Mutations in a nanobody against a staphylococcal ketopantoate reductase

The target was a ketopantoate reductase family protein from Staphylococcus caprae: MQKALSPIGGISISENLPGTKWAKLIINSAFSGMSAATGGTYGDVVDNDTGAKAALYAINEVINVGKSAGIEFVSLSVLDYKYFEEITNVEKQIDEMREMIKHSRSLEASMLQDLQKQRPTEIDYINGIVTKLGKENNVNTPVNDLIVEIVSDAQNQKTVPDFNESIEKFKSVVE

The starting nanobody, numbered sequentially along its chain, was: QVQLVESGGGLVQPGRSLRLSCAASGYTISDLFIAWYRQAPGKQRELVASIYEDFPTIYADSVKGRFTISRDNGKNTVYLQMNSLKPEDTAVYYCNVEGSDYWGQGTQVTVSS

In silico complex, binder last:
């Protein structure tokens, strides 16, 4: 934890900047990734049972990869990562995840907007970071892997994923 | 090393406005999760508003609709625009990087007739 510089009112966070960035990566990988991979809003994703499970598992995968890489996560006001460290009660944890994004349900990820405009996405810098480090540290990331696959294929083909087709693909990694 | 300096507090009458500034140096604010907190005498510090890249801003219920958090990446500064101030808004206001337990001196806001 960073110590305030009492006389000047400043702080130093250099010792745990990775924890802050990885807490952000949880949100981006799960919600921006699933939004882009399904062609849906955040609400569309979490209102579908398969989409909600996939988002939950993607959160857990990011946490597992980050821990394997030595990341000391921080809790954000919108996200207490500790609640998702272990998948113990899928129904309850999905309900908590839905509450977390209740004010963001109409959001389309920036990556989904990139696909709609036929522009390159940041998939390699968001979900791709998770899958690369997962492979390097022998941590399985099946949901993040599929997100990268779907979004990269859509980017290369200059298409937008179809929600129902993508959801069918995600069934194989959540069931 | 990040330094955050709060400014813009003062004594104002109910119904008036103030704009608080949180100037950052040593790091780029777009990579940070920044929040405003406040602490009234004898009370615990409470979240007022937070700003996250690519996520909607969050507001405490008591300030929703009256306060607006924003950022200017060019000035490396986060702002809290406080409109329709009430005596209940009287507090020391702090800006803080989420996940840090380090707090500066803050800026005093007093709303009094």

All structures and effects on binding described here were computed, not measured.

The predicted effect of the first design, Tyr27Glu+Phe55Ile, was that binding became neither stronger nor weaker. Tyr27 in CDR1 had packed on target Leu17 and hydrogen-bonded to Lys21, while Phe55 in CDR2 lay against target Ile27, Val78 and Ile101. The variant could not be placed reliably, and the starting sequence remained the parent.

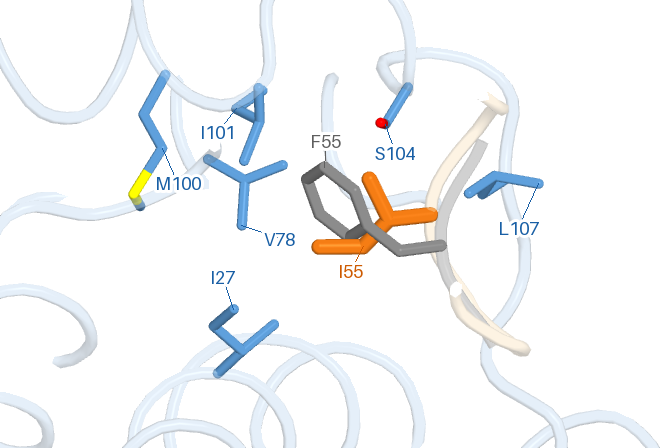
Phe55Ile near target Ile27, Val78 and Ile101, with the old side chain gray, the new one orange and target residues blue. Only one of the repeated predictions is pictured each time, with dashes for its possible hydrogen bonds; only those that persist from model to model count as bonds in the text.

With Tyr52Ile+Gly99Phe, the nanobody was predicted to bind more loosely. Isoleucine lacks the hydroxyl of Tyr52, a CDR2 residue that had hydrogen-bonded to target Ser77 and packed on Val78. Phenylalanine added bulk in CDR3 where Gly99 had only grazed target Val74 and Ser75. Without a dependable pose, neither could be singled out.

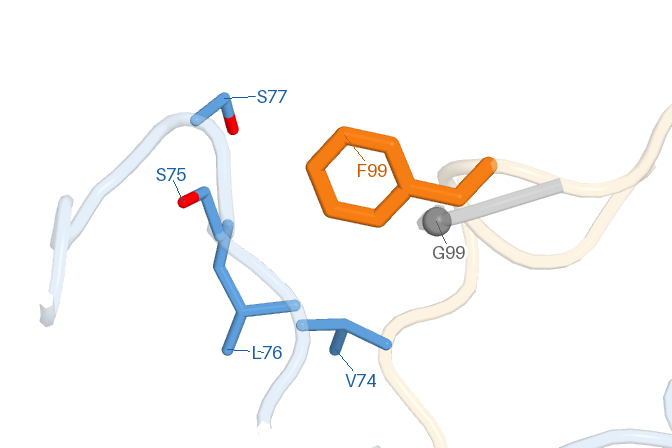
Gly99Phe beside target Val74, Ser75, Leu76 and Ser77.

The model indicated that Tyr27Glu+Ser30Thr left the interface about as strong as before. Glu27 kept the packing on target Leu17 and replaced the hydrogen bond to Lys21 with a salt bridge. Thr30, also in CDR1, made a backbone hydrogen bond to target Lys24, which serine had scarcely reached. These contacts brought no net gain, and the parent sequence stood.

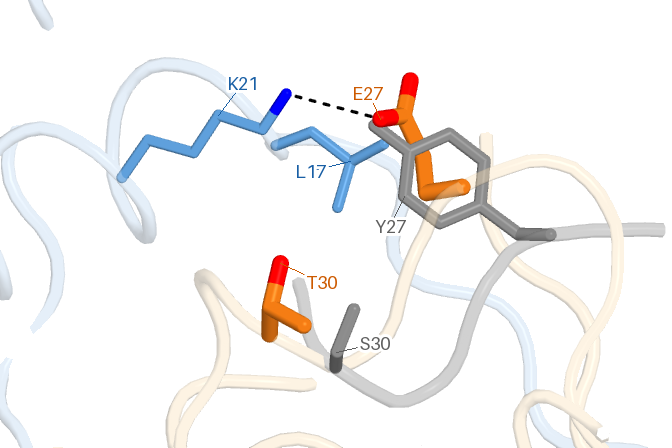
Tyr27Glu+Ser30Thr with target Leu17 and Lys21.

Gly99Leu+Asp101Leu gave a looser predicted binder than the parent sequence. Gly99 had only skirted the target, and its CDR3 neighbor Asp101 had no persistent contact. The leucines may have had little to pack against, though the pose was too uncertain to tell.

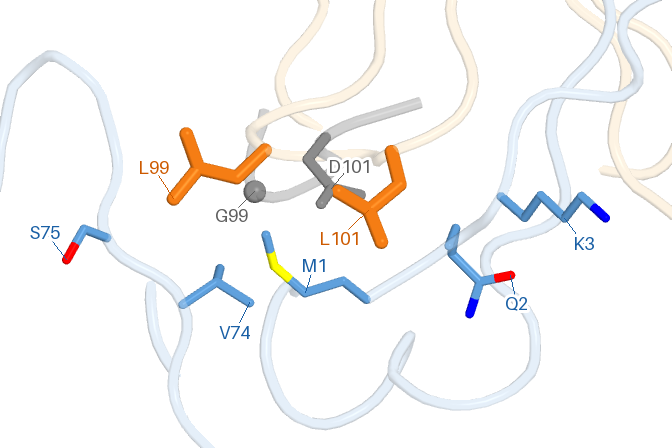
Gly99Leu+Asp101Leu laid onto the parent's pose, with target Lys3, Val74 and Ser75.

The expected effect of Tyr27Glu+Phe33Tyr was stronger binding. Glu27 again paired with target Lys21 and packed on Leu17. In CDR1, Tyr33 kept the phenylalanine's contacts with target Lys24 and Leu76 and also reached Ile27. Since the earlier designs containing Glu27 were neutral, Tyr33 plausibly helped, but it was not tested alone. This became the parent sequence.

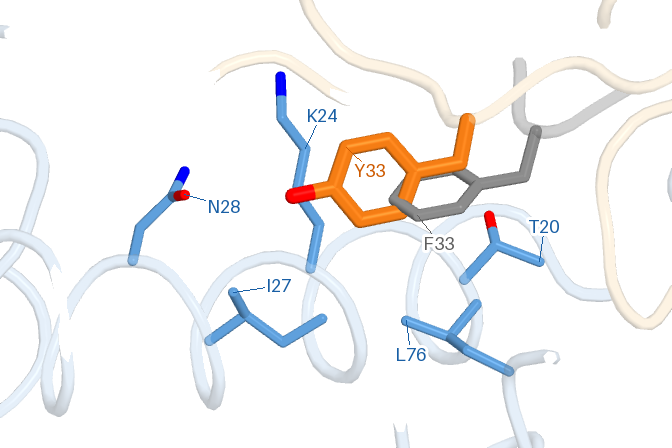
Phe33Tyr among target Lys24, Ile27 and Leu76.

Once Ser30Asn+Tyr52Val was introduced, the modelled nanobody held the target more loosely. Asn30 preserved the backbone hydrogen bond to target Lys24 that Ser30 made in this parent. Val52, however, lost the tyrosine's packing on target Val78 and found no lasting replacement, which seemed the likelier cost.

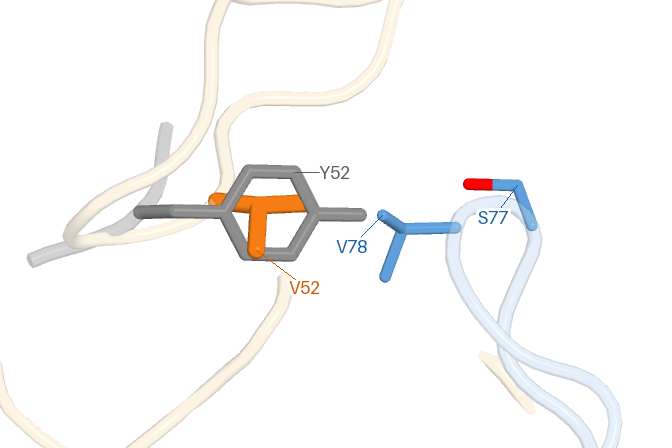
Tyr52Val beside target Ser77 and Val78.

According to the model, Tyr52Asn+Ile58Thr weakened the interface. Tyr52 had packed on target Val78, and Ile58, further along CDR2, had brushed Ser77 and Val78. Smaller polar residues might cover that valine poorly, but no trustworthy pose emerged to confirm it.

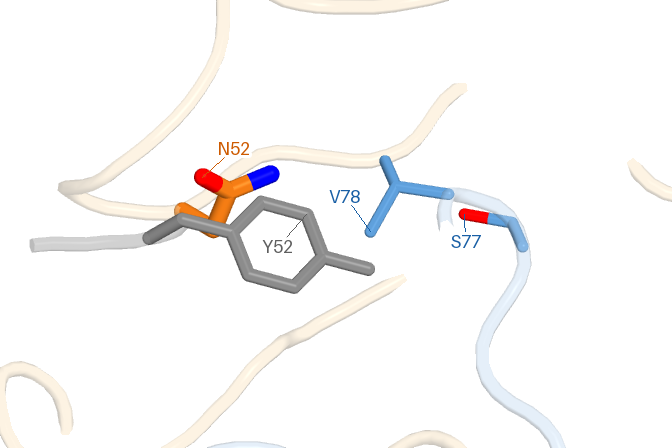
Tyr52Asn beside target Ser77 and Val78.

Ser30Ile+Asp54Arg produced a far looser predicted binder than the parent sequence. Ser30 had bonded to target Lys24 through its backbone, while Asp54 in CDR2 had hydrogen-bonded to target Ser32 and to both the side chain and backbone of Ser110. Arginine is long, positive and ill suited to replacing a compact hydrogen-bond acceptor. That made it the likelier culprit, although the variant's pose was unresolved.

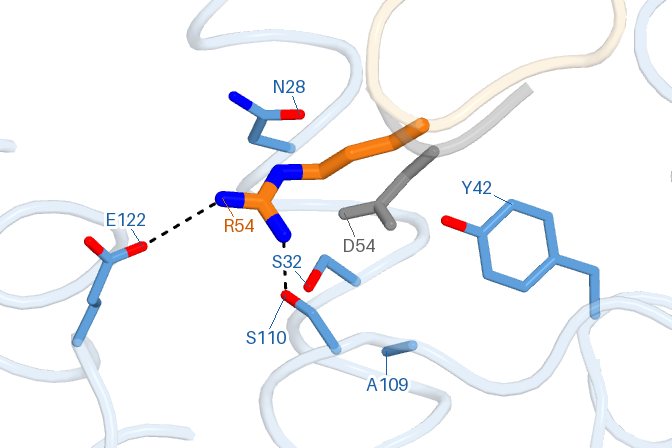
Asp54Arg near target Ser32, Tyr42 and Ser110.

The predicted effect of Phe55Ile alone was weaker binding. The ring had spanned target Ile27, Tyr42, Val78 and Ile101, whereas isoleucine reached only Ile27 and Val78. Binder Glu98 also lost its packing on target Leu76, and a new backbone hydrogen bond between binder Gly104 and target Ile11 did not compensate. In this parent, the smaller side chain apparently underfilled the hydrophobic patch.

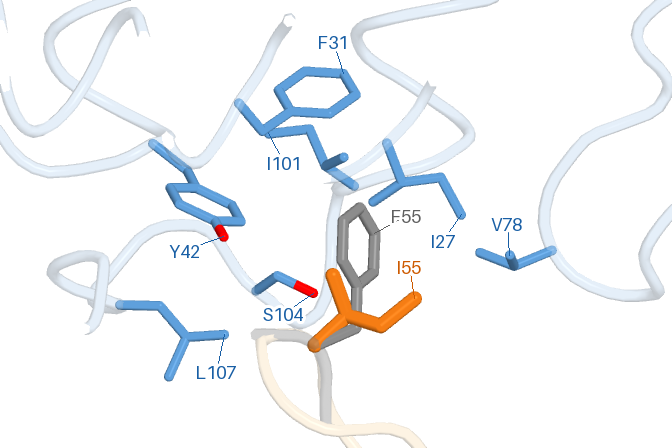
Phe55Ile with target Ile27, Tyr42, Val78 and Ile101.

Carrying Glu53Asp+Asp54Gln, the nanobody was predicted to bind much as before. In CDR2, Asp53 kept the salt bridge to target Lys24 without the glutamate's close approach to the like-charged target Glu122. Gln54 still hydrogen-bonded to target Ser110 but lost the bonds to its backbone and to Ser32. Reduced repulsion may have offset the lost bonds, and the parent sequence was retained.

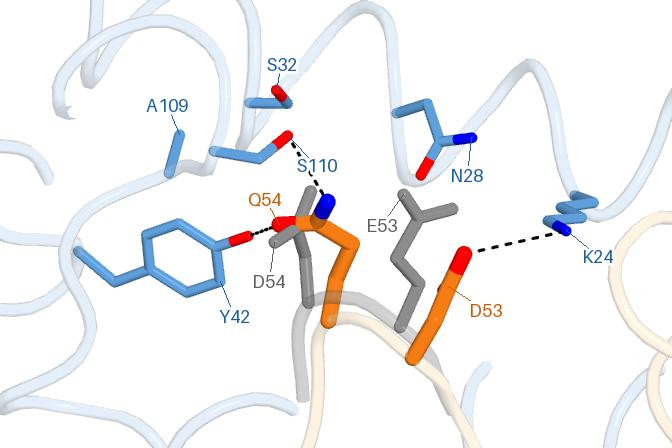
Glu53Asp+Asp54Gln with target Lys24, Ser32 and Ser110.

The model had Val97Ser+Glu98Gln greatly weakening the interface. In CDR3, Val97 had packed on target Thr20, while Glu98 packed on Leu76 and hydrogen-bonded to the backbone and side chain of Ser77. Losing a nonpolar contact and a charged acceptor together could have unseated the loop, but the variant had no reliable pose.

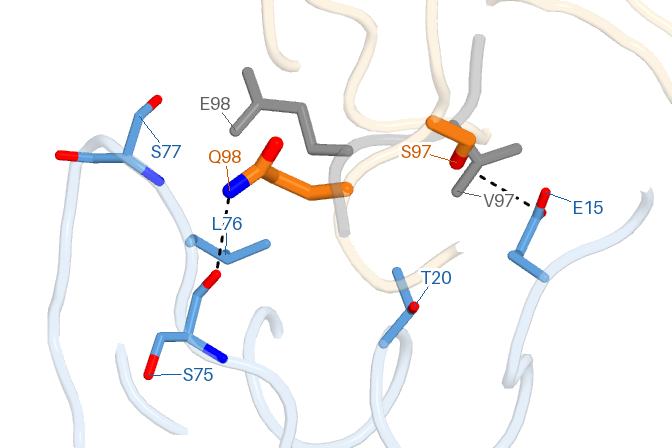
Val97Ser+Glu98Gln near target Thr20, Leu76 and Ser77.

Tyr52Trp+Ile58Val made a looser binder than the parent sequence in the prediction. Trp52 packed on target Lys24 and Ile27 instead of Val78, Val58 only grazed Val78, and the pose shifted. Binder Tyr33 and Phe55 gained target Val78 and Met100, respectively. However, target Lys24 lost its packing with Tyr33 and its salt bridge with Glu53, and Glu98 came off target Leu76. The larger ring seemed to displace its neighbors.

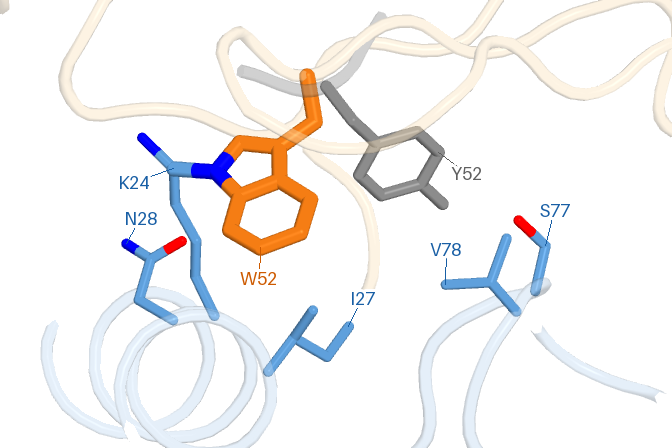
Tyr52Trp with target Lys24, Ile27 and Val78.

The computed effect of Gly99Asn was that binding weakened. Asparagine packed on target Val74 and hydrogen-bonded to the backbone of Ser75, both of which glycine had scarcely met, so the contacts did not explain the result. Every replacement of Gly99 had appeared in a poorer design, suggesting that CDR3 needed glycine's conformational freedom.

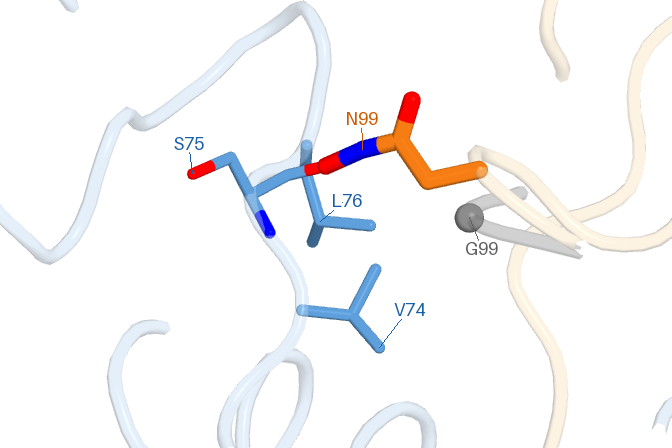
Gly99Asn beside target Val74, Ser75 and Leu76.

With Tyr52Gly+Phe55Ile in place, the nanobody was predicted to bind far more tightly. Gly52 gave up target Val78 and just brushed Lys24, while Ile55 packed on target Lys24, Ile27 and Val78, leaving Tyr42 and Ile101. The pose shifted. Binder Tyr33 moved from target Lys24 onto Val78, it and Ser50 hydrogen-bonded to target Ser77, and Glu53 lost its salt bridge.

Because Phe55Ile alone had been unfavorable in the same parent, the gain depended on Gly52, by itself or in combination. Removing the side chain entirely may have let CDR2 settle in a way that the other replacements had not allowed. This became the parent sequence.

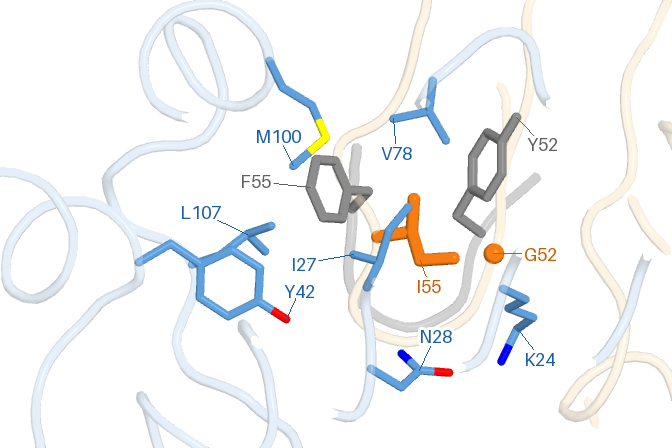
Tyr52Gly+Phe55Ile with target Lys24, Ile27 and Val78.

The model indicated that Tyr33Val strengthened the interface. Valine packed on target Lys24, giving up the tyrosine's contacts with Leu76 and Val78 and its hydrogen bond to Ser77. Binder Ser50 also lost its bond to that serine. In return, binder Leu32 packed on target Lys21, the Glu53 backbone bonded to target Lys24, and Asp54 packed on target Ser32. The smaller residue probably let both loops sit closer to these helical residues, and the mutation was carried forward.

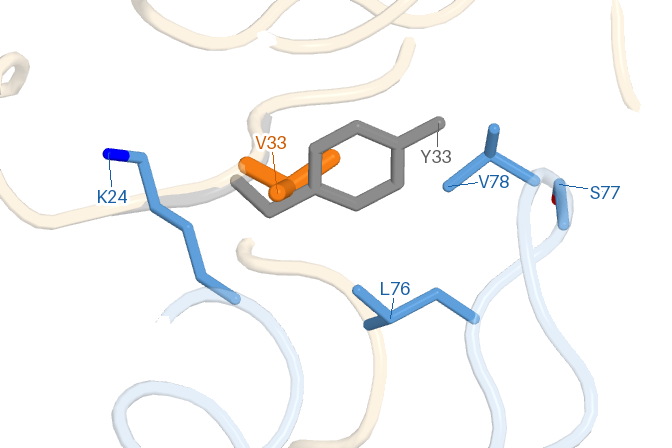
Tyr33Val with target Lys24, Leu76, Ser77 and Val78.

Asp31Trp+Gly52Glu gave a much looser predicted binder than the parent sequence. In CDR1, Trp31 only skimmed target Lys21 and Lys24, as aspartate had. Glu52 packed on target Lys24 and formed a salt bridge with it, but binder Glu53 lost its backbone hydrogen bonds to target Lys24 and Asn28. Restoring a side chain at position 52 may have pushed the loop away, although a contribution from Trp31 could not be excluded.

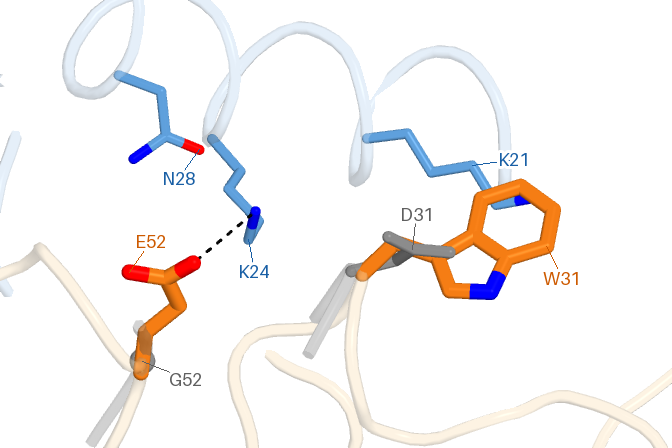
Asp31Trp+Gly52Glu with target Lys21, Lys24 and Asn28.

The expected effect of Glu53Asp+Val97Ala was a weakening of binding. Asp53 kept the backbone bonds to target Lys24 and Asn28, while Ala97 lost valine's faint contact with target Leu17 and still grazed Thr20. The pose shifted, bringing the binder's framework residues Gln1, Gln3 and Leu4 onto target Ile13, Ile11 and Ser12. Meanwhile Leu32 left target Lys21 and Asp54 left target Ser32, apparently a poor exchange.

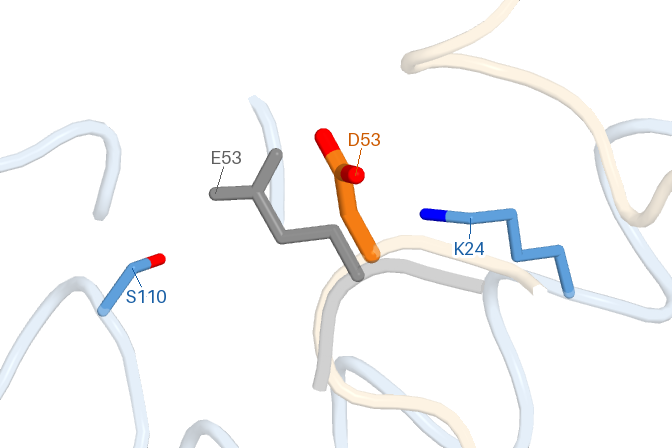
Glu53Asp with target Lys24 and Ser110.

Once Asp54Leu+Ile55Phe was introduced, the nanobody was predicted to bind far more loosely. Leu54 still packed on target Ser32 and Ser110 and made backbone bonds to Tyr42 and now Asn28, but it could not reproduce aspartate's hydrogen bonds to the serines. Phe55 added target Leu76 to the isoleucine's contacts, and binder Asp31 gained target Lys21, while Pro56 lost target Ile101. The missing polar bonds were a plausible cause, though the two mutations were not separated.

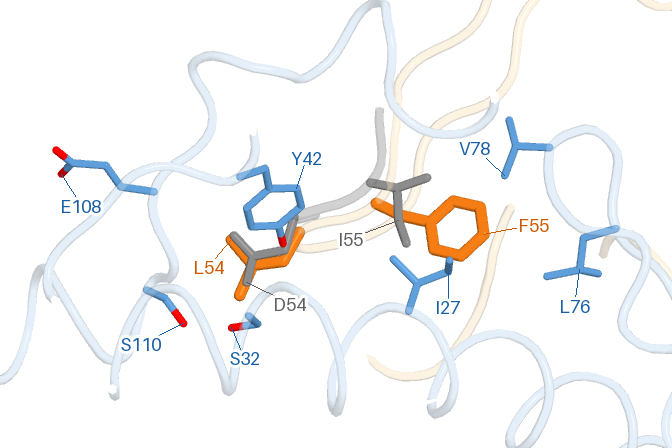
Asp54Leu+Ile55Phe with target Ile27, Ser32, Leu76 and Ser110.

The best design overall carried Tyr27Glu+Phe33Val+Tyr52Gly+Phe55Ile. It had a confidently modelled interface and was predicted to bind far better than the starting nanobody.

Its sequence was: QVQLVESGGGLVQPGRSLRLSCAASGETISDLVIAWYRQAPGKQRELVASIGEDIPTIYADSVKGRFTISRDNGKNTVYLQMNSLKPEDTAVYYCNVEGSDYWGQGTQVTVSS

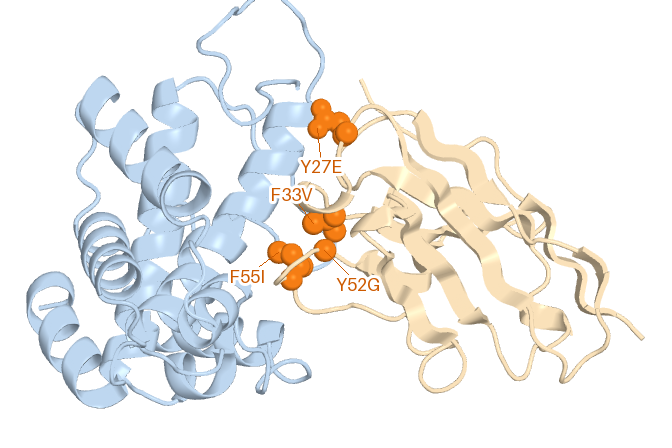
The final complex, with the target pale blue, the binder pale orange and side chains that differ from the start as orange spheres.

Against this target, the predictions favored a compact CDR2. Glycine at binder position 52 went with isoleucine at 55, which joined Pro56 and Ile58 around target Val78 and also covered Ile27. Position 54 suited a short acceptor, aspartate, for target Ser32 and Ser110, while position 53 held target Lys24 and Asn28 through its backbone. In CDR1, the favored design had a small hydrophobic valine at 33 against target Lys24, with Glu27 and Leu32 engaging target Lys21. In CDR3 it kept Val97, Gly99 and Glu98, the last bonding to target Ser77.

The predictions argued against replacing Gly99 or restoring a side chain at 52 once it was glycine. They also disfavored, in paired mutations, arginine or leucine at 54 and trimming Val97 or neutralizing Glu98. An extra hydrogen bond or salt bridge did not guarantee a predicted gain, and what seemed to matter more was whether a side chain let its neighbors sit closely against the target.